# Mutations in an antibody Fv against a bacterial heavy-metal-associated domain-containing protein

The starting design was an antibody Fv modelled against a mostly helical face of a bacterial heavy-metal-associated domain-containing protein. All structures and binding outcomes came from prediction, not measurement.

Target: MTVDIKSKSIMCSGCAQTITKALMGVIGVKSVSVDVPKKTVTVDFDERTTSELVLRTVMIGAGYPPDA

Starting design: VH: EVQLVESGGGLIQPGGSLRLSCAASGLTYGLDWMSWVRQAPGKGLEWVSVLTFVDRPNYAGSVKGRFTISRDNSKNTLYLQMNSLRAEDTAVYYCARLDLNTLPAVWGQGTTVTVSS VL: DIQMTQSPSSLSASVGDRVTITCRASQSIREGLNWYQQKPGKAPKLLIYAASKLKSGVPSRFSGSGSGTDFTLTISSLQPEDFATYYCQQFLHYPSLTFGPGTKVDIK

Predicted complex (target, then binder):
């Protein structure tokens, strides 16, 4: 399953690296990509193992709260 | 299995300071939020502070500027430095951990802080 | 800041009754809600996480439902050991981890 999560806090490649590292620590995440200009994180994950709720909570904890 | 043990509570006069500790054992690598939650006598649960897995702190408005959350990962210990204590800070203080991969929170037993002149 | 409310503030029920407790958030928290049970002199105990997921070891008479702003904890057949105060907590509305005010359940 693939989701896109936007966060206006995404400003640079350092942000992308931090977000990618955090989300790749979630059990069930297969891949993460970050589009810095579009401020969008794309996550491919196993929906039987994890959820968008978990992914959003991890982004909050990393300092990149998703847009409402 | 994760276990949390709080310590450092006691009786202190208004304006005083205390540092609470929360020793964690049985930790596995994980994405966690560590938090302090308090409960005044006869009252409900009140969130006090949180520290995220990248050491970003946040505080309830009632304690902001007076309390500081931190941790020492080499000791697996979370701290709450409480300064300028007031009578309304009297409570049992709980340490709690939310592992973001599992989501069930783990709580300690609590440590009692009494602020009285 | 997000406001969390619970209804009722207290209730009395008989053993075997179906008990329903509600929690409302002032803004959407999706499924980012936990339910706790607390007995006097004890630390809170997690019952339900992510709005509807039963923690391992919690009796199946407990269930949770809801999403967004309105949430329900249900005890399908109240037992004597269920005498406690129940709290909801949100963990999605940055930067706080706000608790509801609690619902006290007394057995008649």
């Amino acid at each position: 399953m693939t989701v896109d999560i936007k966060s206006k806090s995404i400003m640079c490649s350092g942000c992308a690296q931090t977000i990618t590292k955090a989300l790749m620590g979630v059990i069930g995440v297969k891949s993460v990509s970050v589009d810095v200009p579009k401020k969008t994180v794309t996550v491919d994950f196993d929906e039987r193992t994890t959820s968008e709720l978990v992914l959003r909570t991890v982004m909050i904890g990393a300092g990149y709260p998703p847009d409402a | 299995e994760v276990q949390l043990v709080e310590s450092g509570g006691g009786l202190i006069q208004p304006g005083g300071s205390l540092r609470l500790s929360c020793a964690a054992s049985g930790l596995t690598y994980g994405l966690d939020w560590m938090s302090w939650v308090r409960q005044a006598p006869g009252k409900g649960l009140e969130w006090v502070s949180v520290l995220t897995f990248v050491d970003r702190p946040n505080y309830a408005g009632s304690v902001k500027g007076r309390f500081t959350i931190s941790r020492d990962n080499s000791k697996n210990t979370l701290y709450l430095q409480m300064n300028s204590l007031r009578a309304e800070d009297t409570a049992v203080y709980y340490c709690a951990r939310l592992d973001l991969n599992t989501l069930p929170a783990v709580w300690g037993q609590g440590t009692t802080v009494t602020v009285s002149s | 800041d997000i406001q969390m409310t619970q209804s009722p503030s207290s209730l009395s029920a008989s053993v075997g009754d179906r008990v329903t407790i509600t929690c409302r958030a002032s803004q959407s928290i999706r499924e980012g809600l936990n339910w706790y049970q607390q007995k006097p002199g004890k630390a809170p105990k997690l019952l339900i996480y992510a709005a509807s997921k039963l923690k391992s070891g919690v009796p199946s008479r407990f269930s949770g439902s809801g999403s967004g702003t309105d949430f329900t904890l249900t005890i399908s057949s109240l037992q004597p050991e269920d005498f406690a105060t129940y709290y909801c907590q949100q963990f999605l509305h940055y930067p706080s981890l706000t608790f509801g005010p609690g619902t006290k359940v007394d057995i008649k």

Residues were numbered sequentially along each chain. Heavy-chain Trp33 lay against target Thr57, Ile60 and Gly61, and heavy-chain Phe53 against target Ala22, Val58, Gly61 and Ala62. Heavy-chain Thr52 and Asn101 hydrogen-bonded to the target backbone, while the light chain met target Leu53, Arg56 and Ile60. Each variant was compared with its parent, the best design so far.

## Heavy-chain glutamate in place of Trp33 and tyrosine in place of Phe53

This pair was predicted to be severely damaging. Both original rings had rested on the target helix, and the variant could not be placed reliably. Added polarity may have suited this largely nonpolar patch poorly.

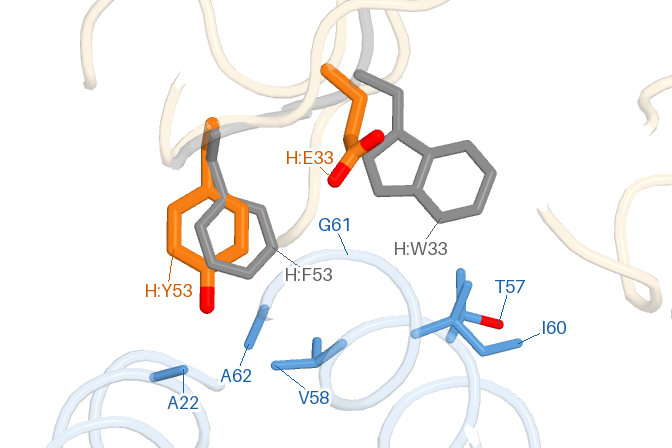
Heavy-chain Glu33 and Tyr53 (orange, old side chains gray) overlaid on the parent's pose near target Ala22, Thr57, Val58 and Gly61 (blue). These views use one predicted model apiece and draw its polar contacts as dashes; the discussion ignores those that don't recur across predictions.

## Light-chain glutamate in place of Arg30 and methionine in place of Gly32

These CDR-L1 mutations were predicted to be damaging. Light-chain Arg30 had adjoined the like-charged target Arg56, and light-chain Gly32 had grazed target Leu53. Charge reversal might have relieved repulsion, but no dependable pose emerged to explain the result.

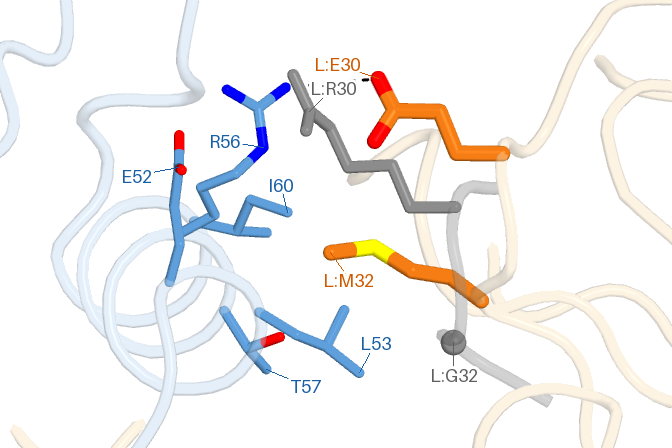
Light-chain Glu30 and Met32 with target Glu52, Leu53 and Arg56.

## Heavy-chain phenylalanine in place of Trp33

Phenylalanine was predicted to be advantageous and was carried forward. The smaller CDR-H1 ring kept contact with target Thr57 and Gly61 but gave up Ile60. It may have fitted more easily against the flat helix surface at the glycine.

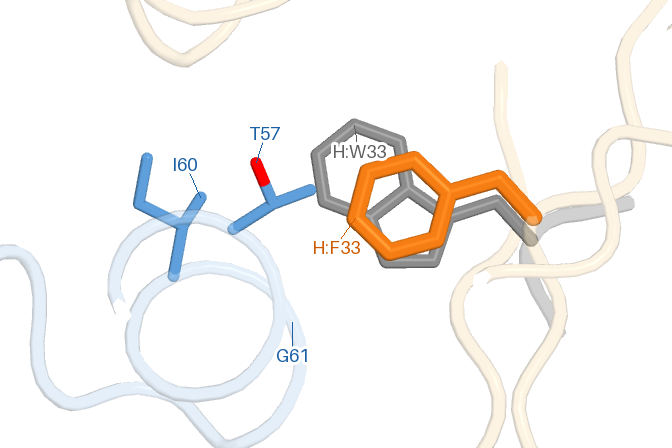
Heavy-chain Phe33 with target Thr57, Ile60 and Gly61.

## Heavy-chain phenylalanine in place of Tyr29; light-chain lysines in place of Arg30 and Gly32

The prediction was strongly damaging, with no reliable pose. In the parent, light-chain Arg30 formed a salt bridge with target Glu52, while heavy-chain Tyr29 had no consistent contact. Extra positive charge near target Arg56 possibly contributed.

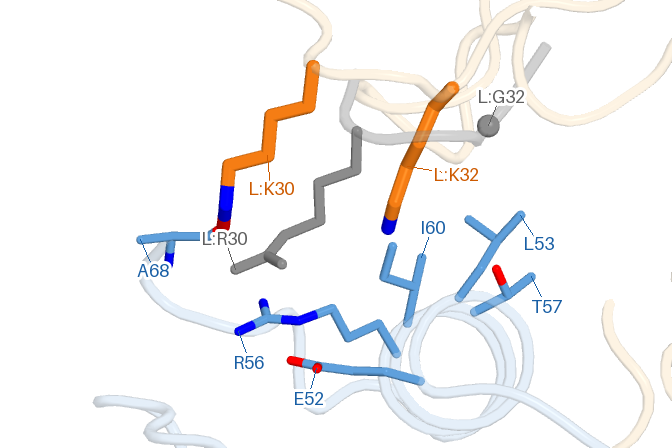
Light-chain Lys30 and Lys32 with target Glu52, Leu53 and Arg56.

## Heavy-chain serine in place of Thr52; light-chain methionine in place of Pro95

Predicted to be advantageous, this variant became the parent. Serine in CDR-H2 preserved the hydrogen bond to the backbone of target Gly61. Methionine in CDR-L3 reached target Ile60, which proline had not, while light-chain Tyr94 lost that contact. The flexible nonpolar side chain may have covered the isoleucine better, although neither mutation was tested alone.

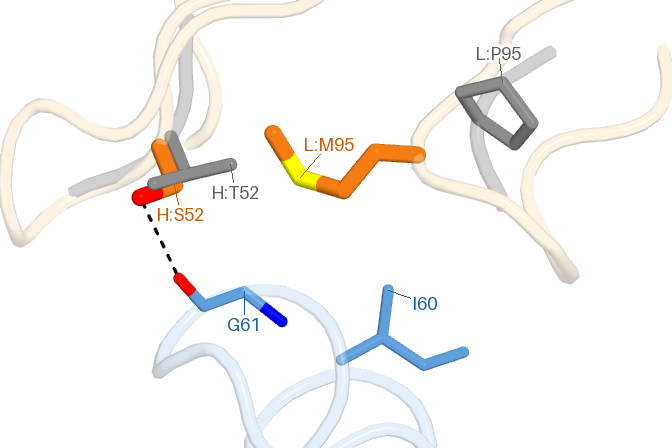
Heavy-chain Ser52 and light-chain Met95 with target Ile60 and Gly61.

## Heavy-chain serine in place of Arg56; light-chain tryptophan in place of Glu31 and leucine in place of His93

Together these were predicted to be damaging. Serine lost arginine's contact with target Gly63. Tryptophan lay against target Glu52 and Leu53, where glutamate had only skimmed Leu53, and leucine newly brushed target Ile60. Added light-chain contact thus did not ensure improvement.

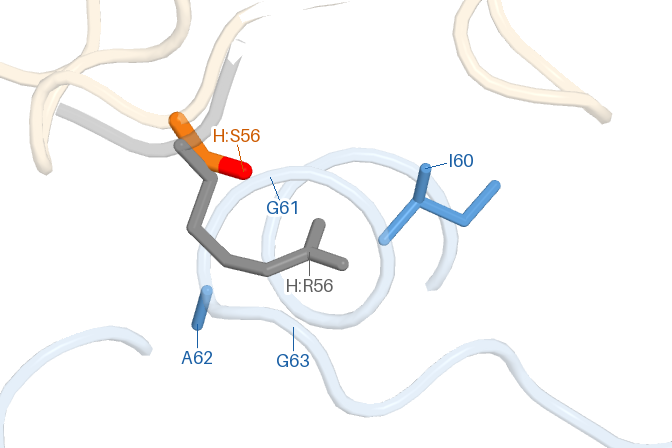
Heavy-chain Ser56 with target Ile60 through Gly63.

## Heavy-chain arginine in place of Asn101; light-chain alanine in place of Gly32

Modelling marked this pair as highly damaging and gave no trustworthy pose. The CDR-H3 asparagine had hydrogen-bonded to the backbone of target Gly25 and Ile27, a geometry the longer arginine probably could not match. Alanine also added bulk near target Leu53.

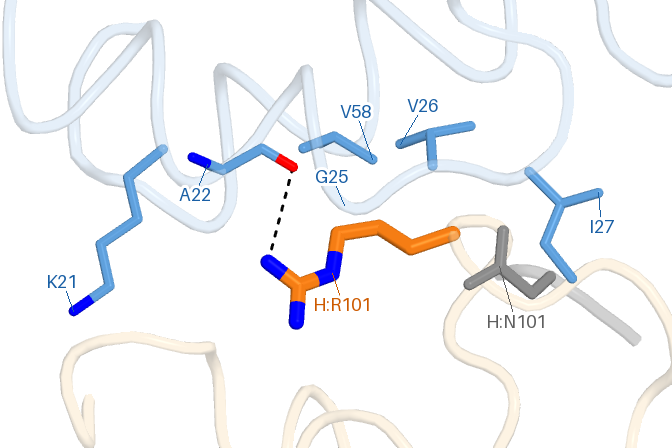
Heavy-chain Arg101 with target Gly25, Val26 and Ile27.

## Heavy-chain tryptophan in place of Leu31

This CDR-H1 mutation was predicted to be severely damaging. Leucine had touched target Gly25 and Val26, whereas tryptophan touched Ala22 and Gly25. Heavy-chain Asn101 also lost its hydrogen bond to target Gly25, suggesting that the large ring disturbed the neighboring loop's fit.

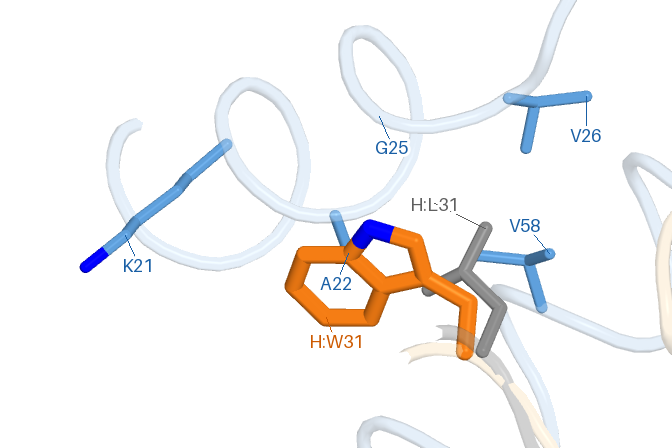
Heavy-chain Trp31 with target Ala22, Gly25 and Val26.

## Heavy-chain arginine in place of Asn101; light-chain aspartate in place of Leu92 and tyrosine in place of His93

The combination was predicted to be very damaging. Arginine still touched target Ile27 but made neither backbone hydrogen bond, a plausible cause. Aspartate put a charge beside the nonpolar target Ile60, which leucine had grazed, and tyrosine gained contact with that residue.

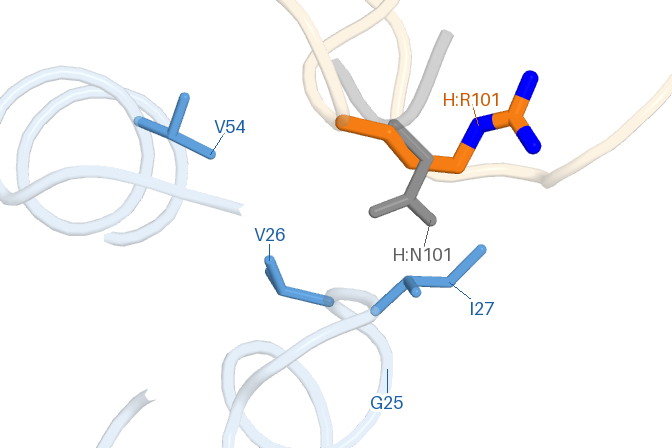
Heavy-chain Arg101 with target Gly25, Val26, Ile27 and Val54.

## Heavy-chain glycine in place of Arg56

On its own, glycine was predicted to be strongly damaging. Arginine had leaned on target Gly63, and the variant's placement was uncertain. Removing the side chain may have cost that support or loosened CDR-H2.

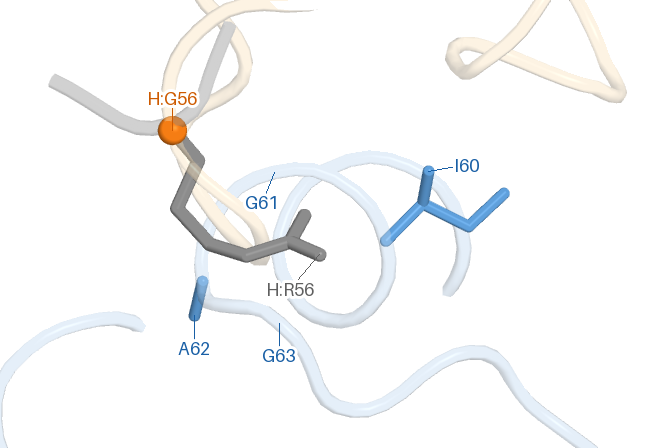
Heavy-chain Gly56 overlaid on the parent's pose near target Ile60 through Gly63.

## Heavy-chain aspartate in place of Asn101; light-chain tyrosine in place of Arg30 and phenylalanine in place of Leu92

The computed effect was severely damaging, and no credible pose resulted. Aspartate lacks asparagine's side-chain hydrogen-bond donor, which may have mattered at the target backbone. The new rings, replacing residues near target Arg56 and Ile60, could also have contributed.

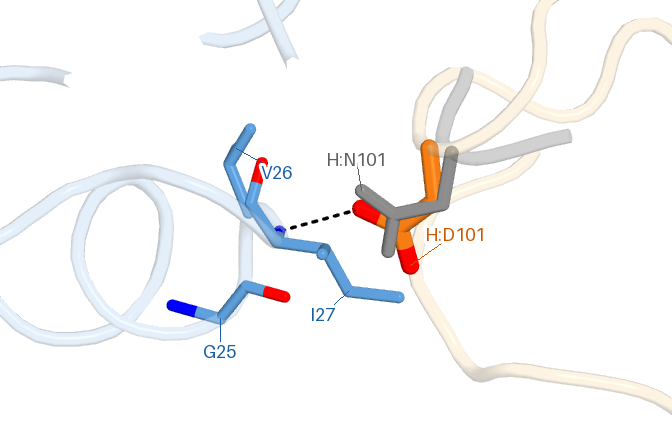
Heavy-chain Asp101 with target Gly25, Val26 and Ile27.

## Heavy-chain threonine in place of Ser52; light-chain tyrosine in place of His93 and lysine in place of Met95

This variant was predicted to be highly damaging and could not be positioned reliably. Threonine had bonded to target Gly61 in earlier parents, and histidine had made no lasting contact. Suspicion therefore fell, without proof, on the charged lysine, where methionine had covered target Ile60.

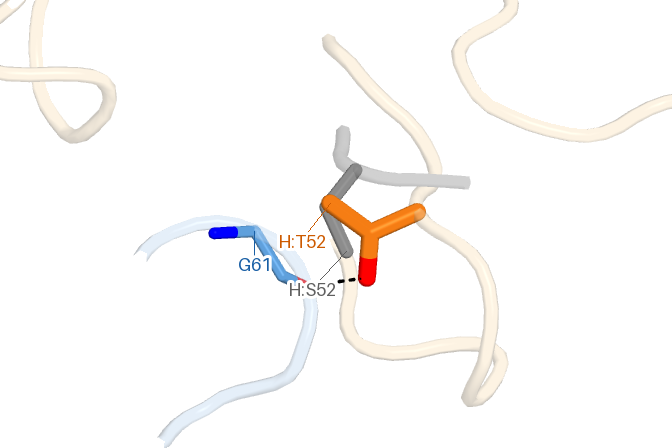
Heavy-chain Thr52 with target Gly61.

## Heavy-chain tryptophan in place of Asn101

Tryptophan was predicted to be very damaging. It kept contact with target Val26 and Ile27 but lost both backbone hydrogen bonds. Heavy-chain Leu31 and Phe53 also parted from target Gly25 and Ala22, respectively. Bulk apparently could not substitute for the small amide.

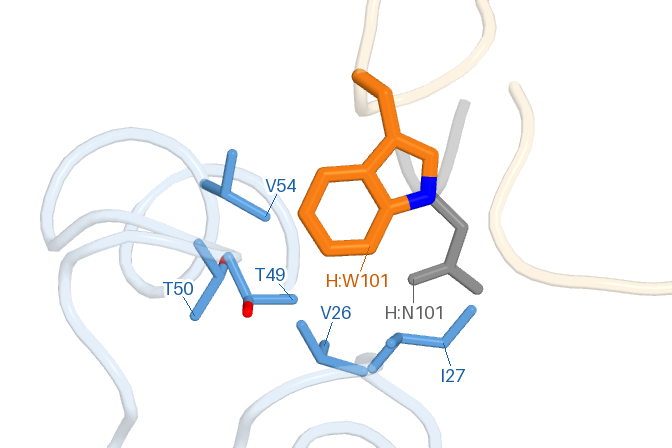
Heavy-chain Trp101 near target Val26, Ile27 and Val54, with the parent overlaid on the variant's pose.

## Heavy-chain methionine in place of Phe53

Methionine was predicted to be damaging. It retained contact with target Val58 and Gly61 but not Ala22 or Ala62, suggesting that a broad ring spanned the two helices better than a narrow chain.

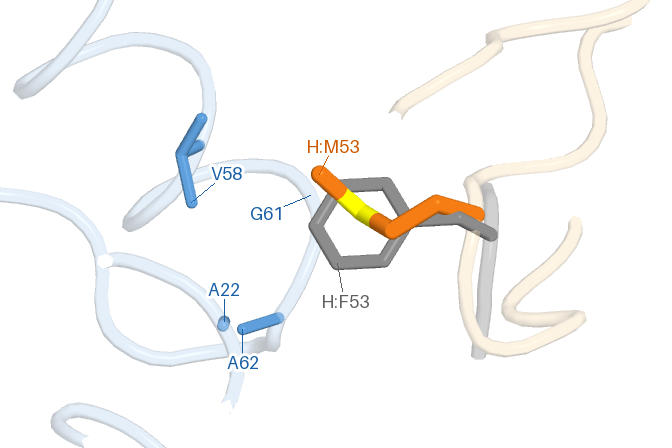
Heavy-chain Met53 with target Ala22, Val58, Gly61 and Ala62.

## Heavy-chain phenylalanine in place of Tyr29, glycine in place of Asp55 and isoleucine in place of Arg56

These mutations were predicted to be advantageous, and all three were kept. Heavy-chain positions 29 and 55 had no persistent target contact before or after. Isoleucine skimmed target Gly61, Ala62 and Gly63, where arginine had rested on Gly63. The contacts did not explain the gain, which might have reflected altered loop shape.

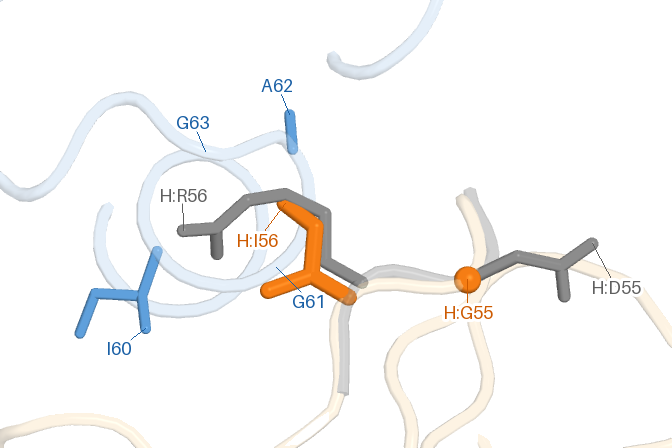
Heavy-chain Gly55 and Ile56 with target Ile60 through Gly63.

## Heavy-chain leucine in place of Phe53 and isoleucine in place of Leu100

The pair was predicted to be strongly damaging. Of phenylalanine's partners, leucine kept only target Gly61. Isoleucine added target Val54 to the existing Thr57 and Val58 contacts. As with methionine, losing the ring was a likely liability.

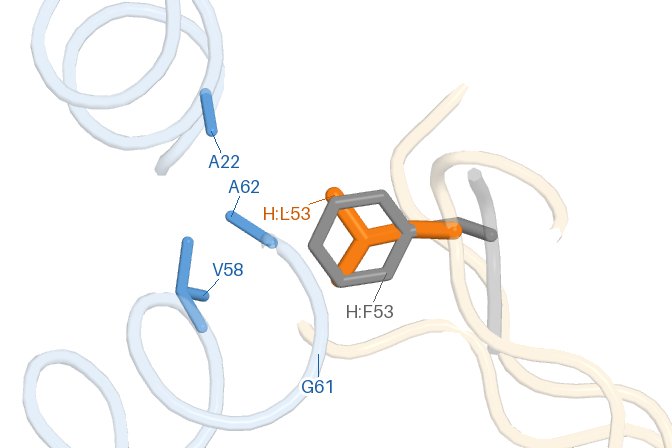
Heavy-chain Leu53 with target Ala22, Val58, Gly61 and Ala62.

## Heavy-chain arginine in place of Asn101; light-chain leucine in place of Phe91

Here the predicted effect was damaging. Arginine lost the backbone hydrogen bonds and merely grazed target Ile27, while leucine lost phenylalanine's contact with target Leu53. Either loss could have been responsible.

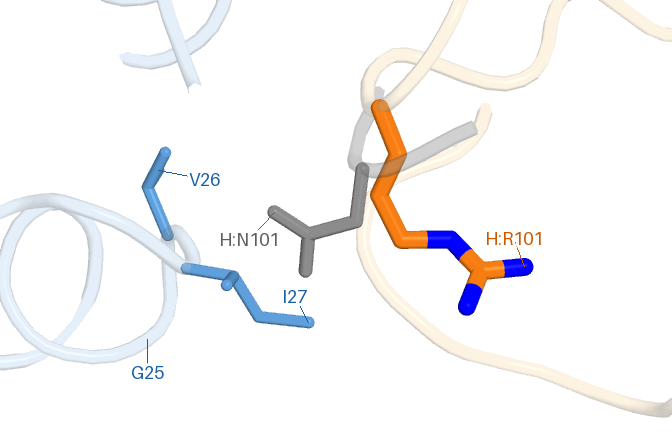
Heavy-chain Arg101 beside target Gly25, Val26 and Ile27.

## The final design and what the predictions favored

Best design: VH: EVQLVESGGGLIQPGGSLRLSCAASGLTFGLDFMSWVRQAPGKGLEWVSVLSFVGIPNYAGSVKGRFTISRDNSKNTLYLQMNSLRAEDTAVYYCARLDLNTLPAVWGQGTTVTVSS VL: DIQMTQSPSSLSASVGDRVTITCRASQSIREGLNWYQQKPGKAPKLLIYAASKLKSGVPSRFSGSGSGTDFTLTISSLQPEDFATYYCQQFLHYMSLTFGPGTKVDIK

It carried heavy-chain Phe29, Phe33, Ser52, Gly55 and Ile56, with light-chain Met95. Its interface was modelled with confidence and predicted to be far better than the starting one.

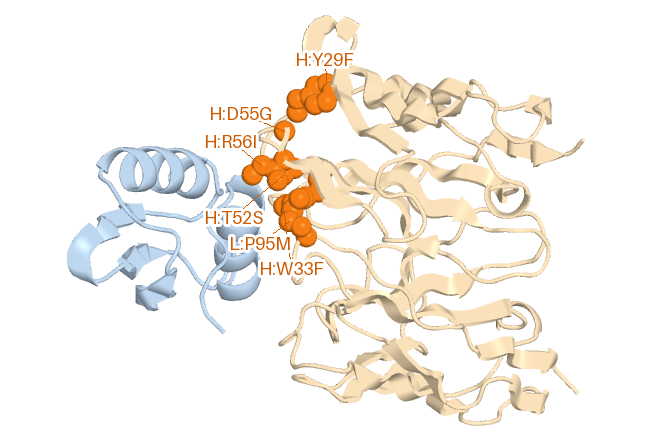
The final complex, with the target pale blue, the binder pale orange and mutated side chains as orange spheres.

The predictions favored small polar side chains bonded to the target backbone, surrounded by nonpolar packing. Heavy-chain Asn101 supplied the bonds to target Gly25 and Ile27, and heavy-chain Ser52 the bond to target Gly61. Phenylalanine was preferred at heavy-chain positions 33 and 53, over the small residues around target Gly61. Aliphatic heavy-chain Leu31, Val54, Leu100 and Leu103 extended the packing. Light-chain Phe91, Leu92 and Met95 covered target Leu53, Thr57 and Ile60, respectively, and light-chain Arg30 paired with target Glu52.

Single mutations argued against tryptophan at heavy-chain positions 31 and 101, methionine at 53 and glycine at 56. Combined mutations argued, less directly, against charge at heavy-chain positions 33 and 101 or light-chain positions 92 and 95, and against replacing light-chain Arg30 or enlarging light-chain Gly32.